Designing an antibody against an XRE family regulator

The target is a bacterial XRE family transcriptional regulator: MLDNKISVYRAEKKMTQQELADAVGVSRQTILSIEKNRYNPSLILAIKIAKAVDKPIMDVFDYKEE

The starting antibody Fv, with heavy (H:) and light (L:) chains each numbered sequentially, is: VH: QVQLQQSGAELVKPGASVKLSCKASGYTFTKDEIHWVKQRPGQGLEWIGEIDPFAGTANYNQIFEGKATLTVDKSSTTAYLQLSSLTSEDSAVYYCARVLSLVPSADYWGQGTSVTVSS VL: DIVMTQSPSSLTVTAGEKVTMTCKSSQSLYLKELKKNLLTWYQQIPGQPPKLLIYWASKRYSGVPDRFTGSGSGTDFTLTISSVQAEDLAVYYCQNVLQYPLTFGVGTKLELK

The predicted pose of the binder on its target:
Amino acid sequence: MLDNKISVYRAEKKMTQQELADAVGVSRQTILSIEKNRYNPSLILAIKIAKAVDKPIMDVFDYKEE
Amino acid sequence: QVQLQQSGAELVKPGASVKLSCKASGYTFTKDEIHWVKQRPGQGLEWIGEIDPFAGTANYNQIFEGKATLTVDKSSTTAYLQLSSLTSEDSAVYYCARVLSLVPSADYWGQGTSVTVSS
Amino acid sequence: DIVMTQSPSSLTVTAGEKVTMTCKSSQSLYLKELKKNLLTWYQQIPGQPPKLLIYWASKRYSGVPDRFTGSGSGTDFTLTISSVQAEDLAVYYCQNVLQYPLTFGVGTKLELK
């Protein structure tokens, strides 16, 4: 199970979903789907998102098996 | 409960094509990647490639480019592996597996589909 | 391609013995951004699909007994079974999950006397 705090950290930087999407090279729908826990990003995309919101990747994403 | 149900054994002739299926259930199909792995009799595992069911995009081990084609059907939550121009080297068990992208590791595997290519 | 070299190719041991097997990668599997080694161990019991055993080089997957220990970093990795049991008879594979293609080692076969 993978949870994320993208919406929280994106809002702290005053970024829209579209602005984050542009920064990491995906569609806004992709960012929305990740934020809503409908899609788990690839490792490369997860690294790009964490860099864009200026947080360590394991602060942005929280992985739990159960 | 996560389950990957693979299609039944195939006996095919050299030069033919075959399309293997992997039906996913128990989770949101578009959420995680499906990987495909080949295992020849008495031999180890070979990574064929992966497909992202959300985007429909695939990445291949270069030794399988031109041999393998990965697709998905979101409406039936099914992943497919198509093998073309079959030779005896393609005789193997083929596994599908779910991979959690950020880990990444295959936590659920299908039961395997045996393909036998005989003249 | 990252080459994964497993040794030994096979081991024959008595139940209760400690078993150590190695996996060496031709390039470092350490990912700085994640602070993890992207090396996965699988167990394959004869006639069954592989099962996830250890991820991030040292993290046991849910339900894996604590007699299984993954260790190592960079290019050198070890799987240890502290007291081998009959159900541990399998082939053990390591896999590079850092870089395409996601290559496997050839496996180490564990047998009981």

All structures and binding changes here come from computer prediction, not from lab measurement.

The mutant H:E33F, modelled against the target, shows a gain in affinity. The glutamate has no steady partner, while the phenylalanine rests against the target's Y39 (unprefixed residues are always the target's). An aromatic ring probably suits this tyrosine better than a charge does. The mutant becomes the baseline, the best design so far, on which further replacements build.

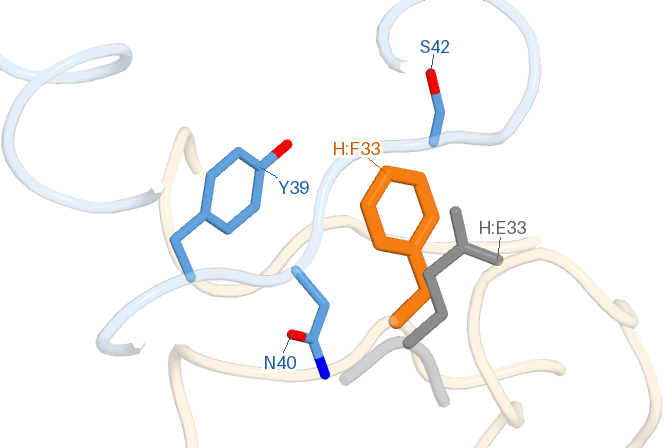
H:E33F near Y39, N40 and S42, with the old side chain gray, the new one orange and target residues blue. The close-ups each come from a single predicted structure, whose polar contacts are dashed; the discussion ignores those that don't recur across predictions.

Consider H:K31F with H:S101M and L:S62Y, a set predicted to worsen binding sharply. In the baseline, H:K31 lies along the N37 to N40 loop, H:S101 hydrogen-bonds to the P41 backbone, and the L:S62 backbone bonds to E65. The mutant cannot be placed reliably on the target, so the cause stays open.

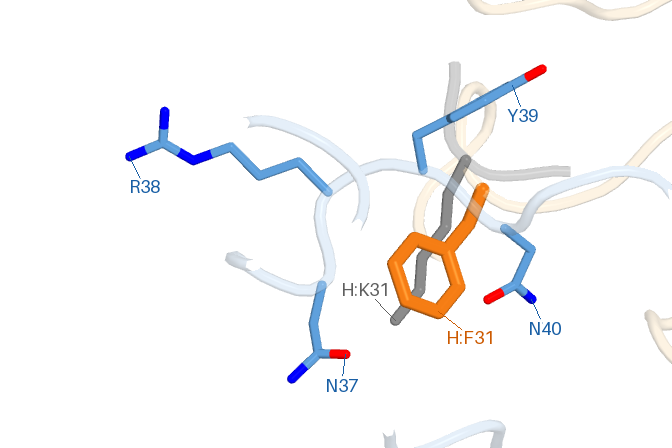
H:K31F beside the loop from N37 to N40.

With H:K31R and L:Y61D, the antibody is expected to associate less readily than the baseline. Arginine keeps most of the lysine's contacts but drops the hydrogen bond to N37. In the light chain's second binding loop, CDR-L2, aspartate loses the tyrosine's contact with E65, and L:Y55 and L:S62 let go of it too. Repulsion between the acids may be responsible.

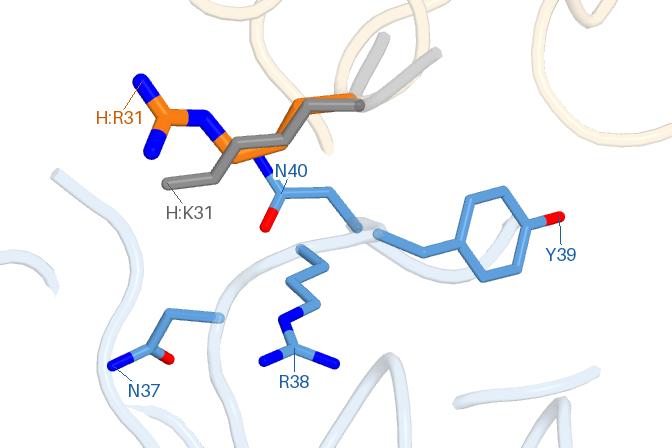
H:K31R with N37, R38, Y39 and N40.

The predicted outcome for H:S101I with L:Y61N, relative to the baseline, is a large loss. A branched, greasy side chain replaces the serine beside N40 and P41, and a small amide replaces the ring against E65. No trustworthy arrangement emerges to show which matters more.

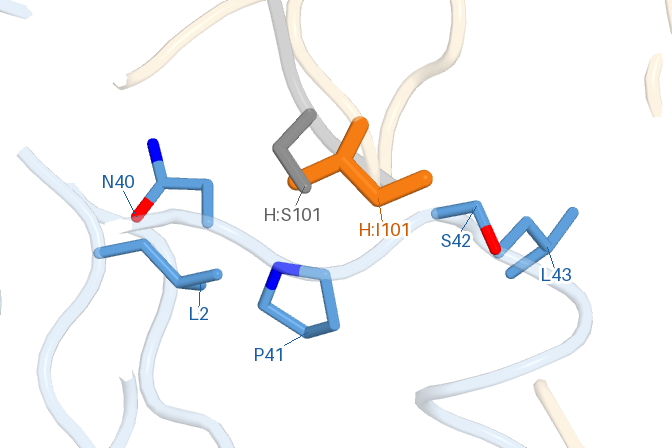
H:S101I among N40, P41, S42 and L43.

Under H:S101V and L:Y61W, computed affinity moves steeply downward. Valine touches P41, S42 and L43 but cannot make the serine's hydrogen bond. Tryptophan reaches Y63 as well as E65, while H:F54 loses T30. The added contacts apparently fail to make up for what is disturbed.

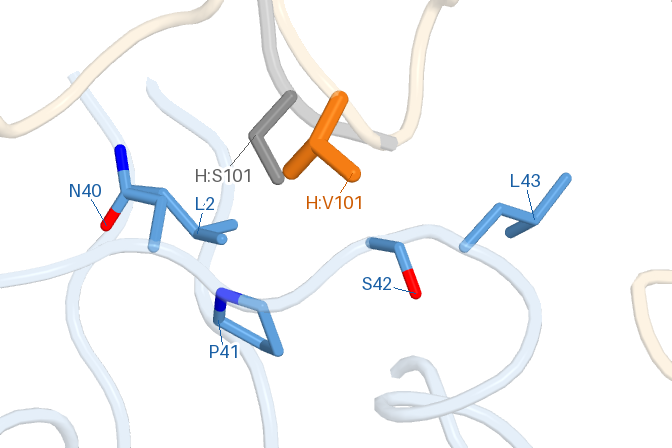
H:S101V with P41, S42 and L43.

Together, H:S101Q and L:L31T are predicted to bind far less tightly than the baseline. Glutamine leans on S42 and gives up the bond to P41, so being polar does not by itself replace serine. Threonine, in CDR-L1, loses the leucine's hydrophobic contact with L43. Either could hurt.

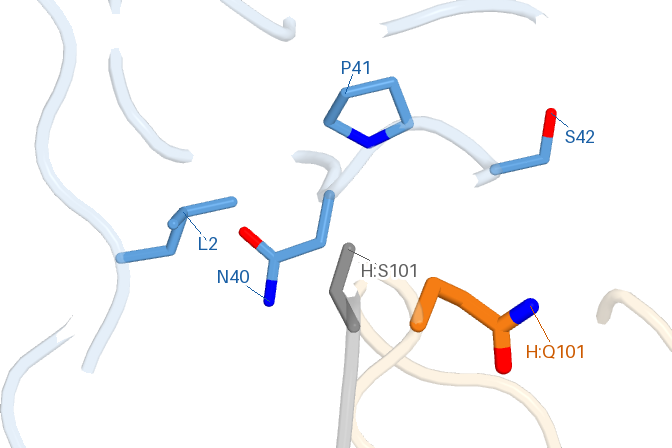
H:S101Q near N40, P41 and S42.

The mutant carrying H:L102F and L:S62R shows a predicted gain in affinity. In CDR-H3, leucine already meets L2, A46, I57 and F61, and phenylalanine adds L43, M58 and Y63. Next door, H:S101 gains bonds to the N40 and L43 backbones. L:R62 simply keeps its backbone bond to E65, so better filling of a hydrophobic pocket is the likelier explanation, though it is not isolated. Both replacements join the baseline.

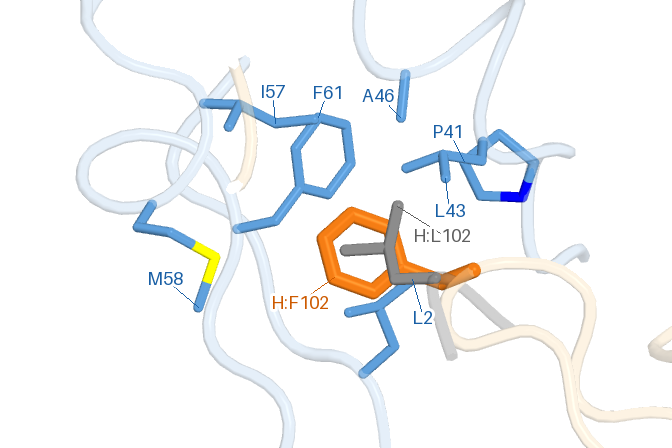
H:L102F among L2, L43, A46, I57, M58 and F61.

Consider H:S101K, which tends to worsen binding in the model. Lysine keeps a bond to N40 and lies against P41 and S42, but the bonds to P41 and L43 disappear. Nearby, H:K31 loses its backbone pairing with N40, and both it and H:D52 lose packing against Y39. A long side chain seems to crowd this spot.

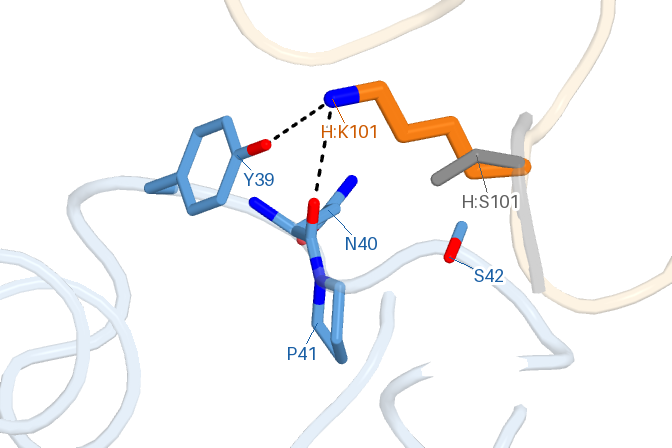
H:S101K beside Y39, N40, P41 and S42.

With H:K31R alone, the antibody is predicted to associate about as readily as the baseline, which stays unchanged. Arginine gives up the N37 bond but preserves the contacts from R38 to N40. This points toward L:Y61D as the cause of their earlier joint loss, although the baseline has changed since.

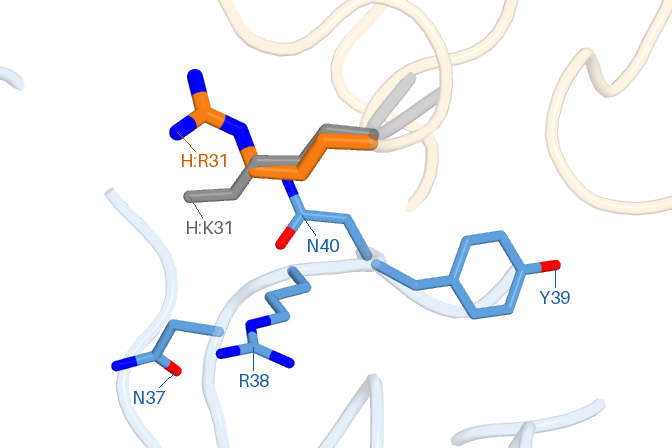
H:K31R along the loop from N37 to N40.

The computed outcome for H:S101V with L:L31V is a heavy loss. H:V101 touches N40 and S42 but lacks the serine's bonds to the target backbone. L:V31 only grazes I47, where leucine reaches both I47 and L43. Extra bulk at one site and shorter reach at the other may both count.

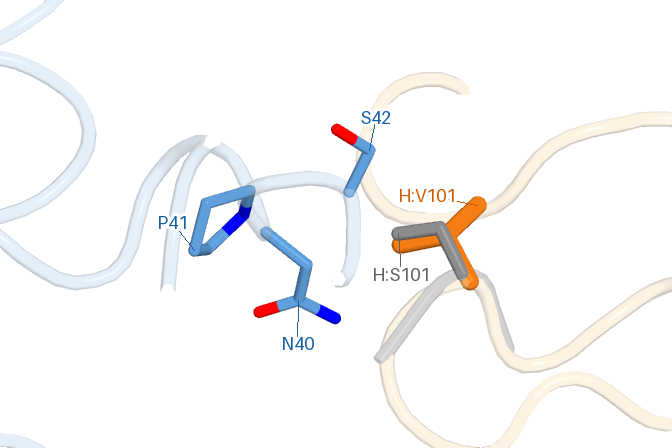
H:S101V with N40, P41 and S42.

Under H:S101G, H:F102Y and L:L38A, predicted affinity moves downward. Glycine retains only the backbone pairing with L43. Tyrosine stays in the pocket and gains a backbone bond to P41, but loses M58. Alanine removes a faint contact with L43, and L:W56 slips off Y63. No single replacement can be blamed.

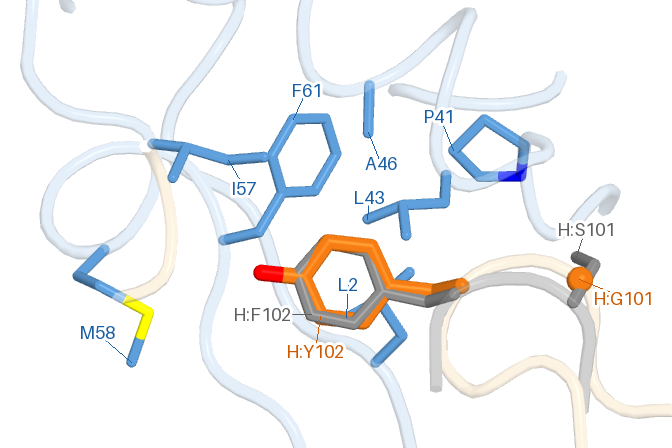
H:F102Y and H:S101G near P41, L43, I57, M58 and F61.

Taken together, H:A55H and H:V103L may well bind more tightly than the baseline, the model suggests. In CDR-H2, alanine has no lasting contact, whereas histidine hydrogen-bonds to T30 and sits against Y39. Leucine meets Y63 just as valine does. The histidine's ring, both polar and aromatic, is the more visible explanation, and both replacements are carried forward.

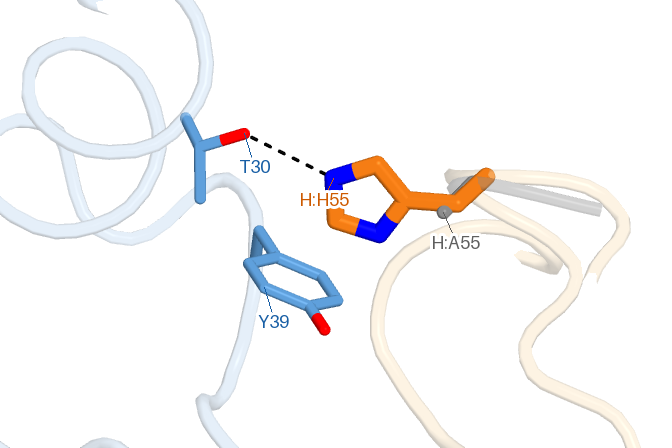
H:A55H with T30 and Y39.

The mutant combining H:D32Y, H:L103I and L:Y61H shows essentially no change in predicted affinity. H:Y32 trades the aspartate's hydrogen bond to N40 for a glancing touch, and isoleucine stays on Y63. L:H61 forms a hydrogen bond to E65 while L:Y55 loses one. Gains and losses may cancel, and none of the replacements is kept.

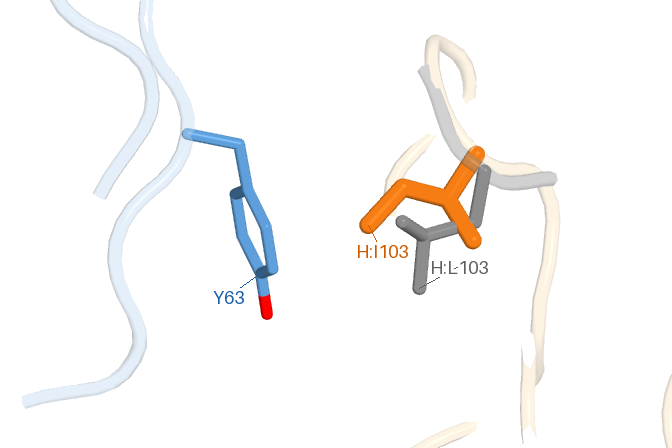
H:L103I beside Y63.

Consider H:K31T with H:L100E, which together are expected to worsen binding. Threonine bonds to the R38 backbone and keeps the backbone pairing with N40, but loses N37 and Y39. Glutamate still touches Y63, though a charge is probably a poorer partner for that ring than leucine.

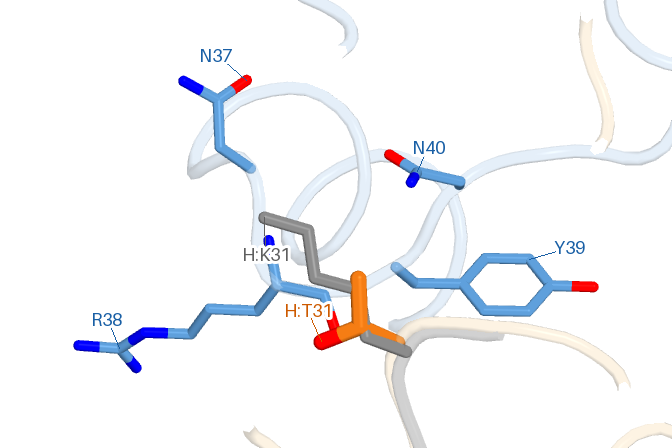
H:K31T with N37, R38, Y39 and N40.

With H:S101A, H:L103I and L:Y61H, the antibody is predicted to associate more readily than the baseline. Alanine gives up the P41 bond but nestles against S42 and restores the backbone pairing with L43, so small size appears to matter more than the hydroxyl. H:I103 again meets Y63, and L:H61 bonds to E65. Those two broke even alongside H:D32Y, so either alanine helps here or that tyrosine masked their benefit. All three enter the baseline.

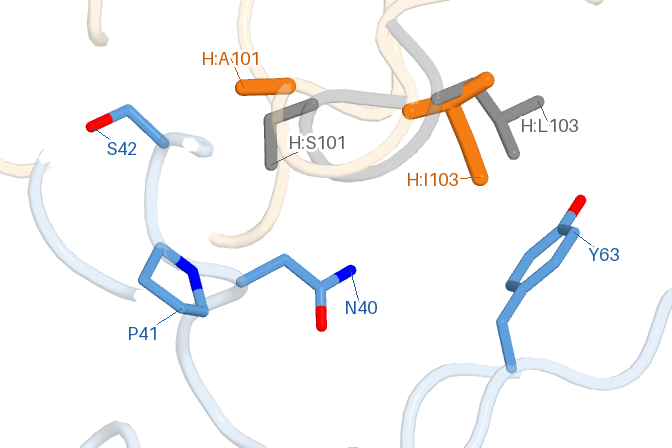
H:S101A and H:L103I with N40, P41, S42 and Y63.

The modelled outcome for H:F54W, H:F102Y and L:R62F is a wash, so the baseline stands. Tryptophan adds contact with Q29 and a hydrogen bond to T30, while tyrosine again loses M58. L:F62 keeps the backbone bond to E65 and shifts its packing to E66. The salt bridge from L:E33 to K51 also goes, perhaps helping to offset any benefit.

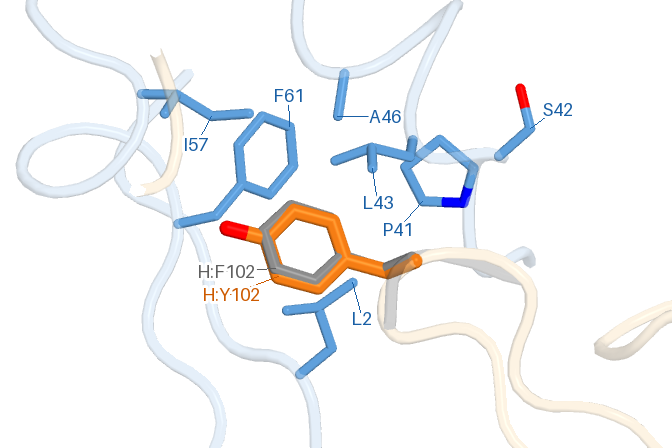
H:F102Y among L2, L43, A46, I57 and F61.

Under H:D52Y, predicted affinity falls sharply. Aspartate hydrogen-bonds to Y39, while tyrosine touches that ring but bonds to the N40 backbone instead. H:K31 and H:F33 both lose Y39, and H:K31 loses its backbone pairing with N40. The larger residue probably disrupts an already well-filled cluster.

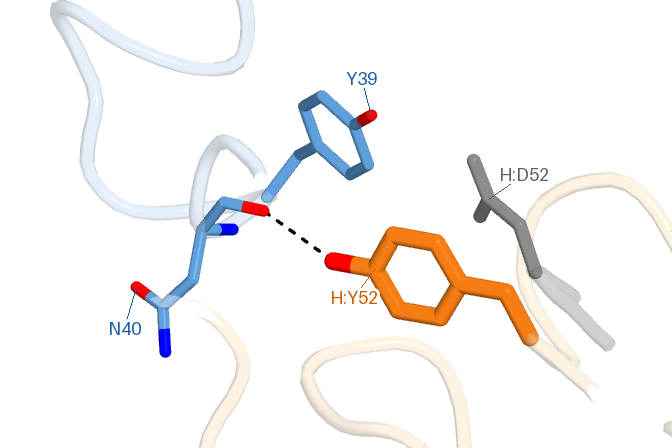
H:D52Y beside Y39 and N40.

The pair H:F102R and H:I103W is expected to bind much less tightly than the baseline. Arginine abandons the phenylalanine's hydrophobic packing and only brushes D3, P41, L43 and D62. Tryptophan keeps Y63 and adds F61. The likely cost is a greasy pocket left unfilled by a charged side chain.

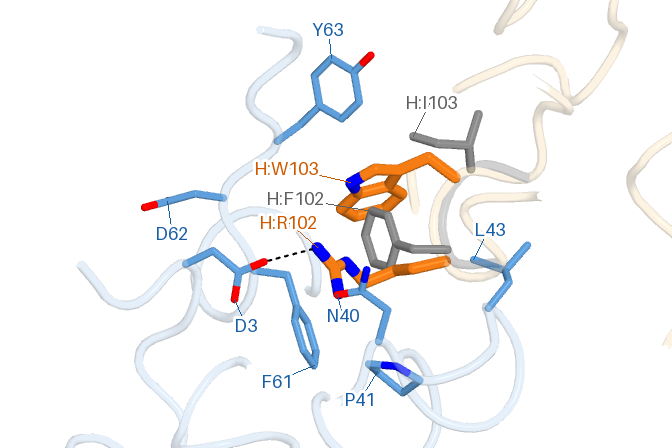
H:F102R and H:I103W near D3, P41, L43, F61, D62 and Y63.

The best design carries H:E33F, H:A55H, H:S101A, H:L102F, H:V103I, L:Y61H and L:S62R. Its interface is confidently modelled, and it is predicted to bind far better than the start.

Its sequence is: VH: QVQLQQSGAELVKPGASVKLSCKASGYTFTKDFIHWVKQRPGQGLEWIGEIDPFHGTANYNQIFEGKATLTVDKSSTTAYLQLSSLTSEDSAVYYCARVLAFIPSADYWGQGTSVTVSS VL: DIVMTQSPSSLTVTAGEKVTMTCKSSQSLYLKELKKNLLTWYQQIPGQPPKLLIYWASKRHRGVPDRFTGSGSGTDFTLTISSVQAEDLAVYYCQNVLQYPLTFGVGTKLELK

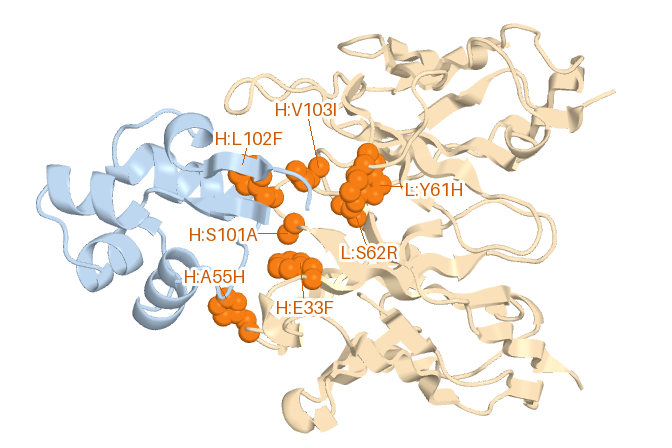
The final complex, with the target pale blue, the antibody pale orange and side chains that differ from the start as orange spheres.

For this target, the predictions favor a large hydrophobic ring at H:102, filling the pocket of L2, L43, A46, I57, M58 and F61. Leucines at L:31 and L:34 cover the adjoining greasy surface, and uncharged hydrophobic residues at H:100 and H:103 suit Y63. Around Y39, they favor rings at H:33, H:54 and H:55, with a short hydrogen-bonding aspartate at H:52 and lysine or arginine at H:31. H:101 does best as alanine or serine, close to the target backbone, and histidine at L:61 offers E65 a hydrogen bond.

The clearest things to avoid are bulk at H:101 and H:52. Charge at H:100 or H:102, an acid at L:61 and a shorter side chain at L:31 also look unfavorable, though each appears only alongside other replacements.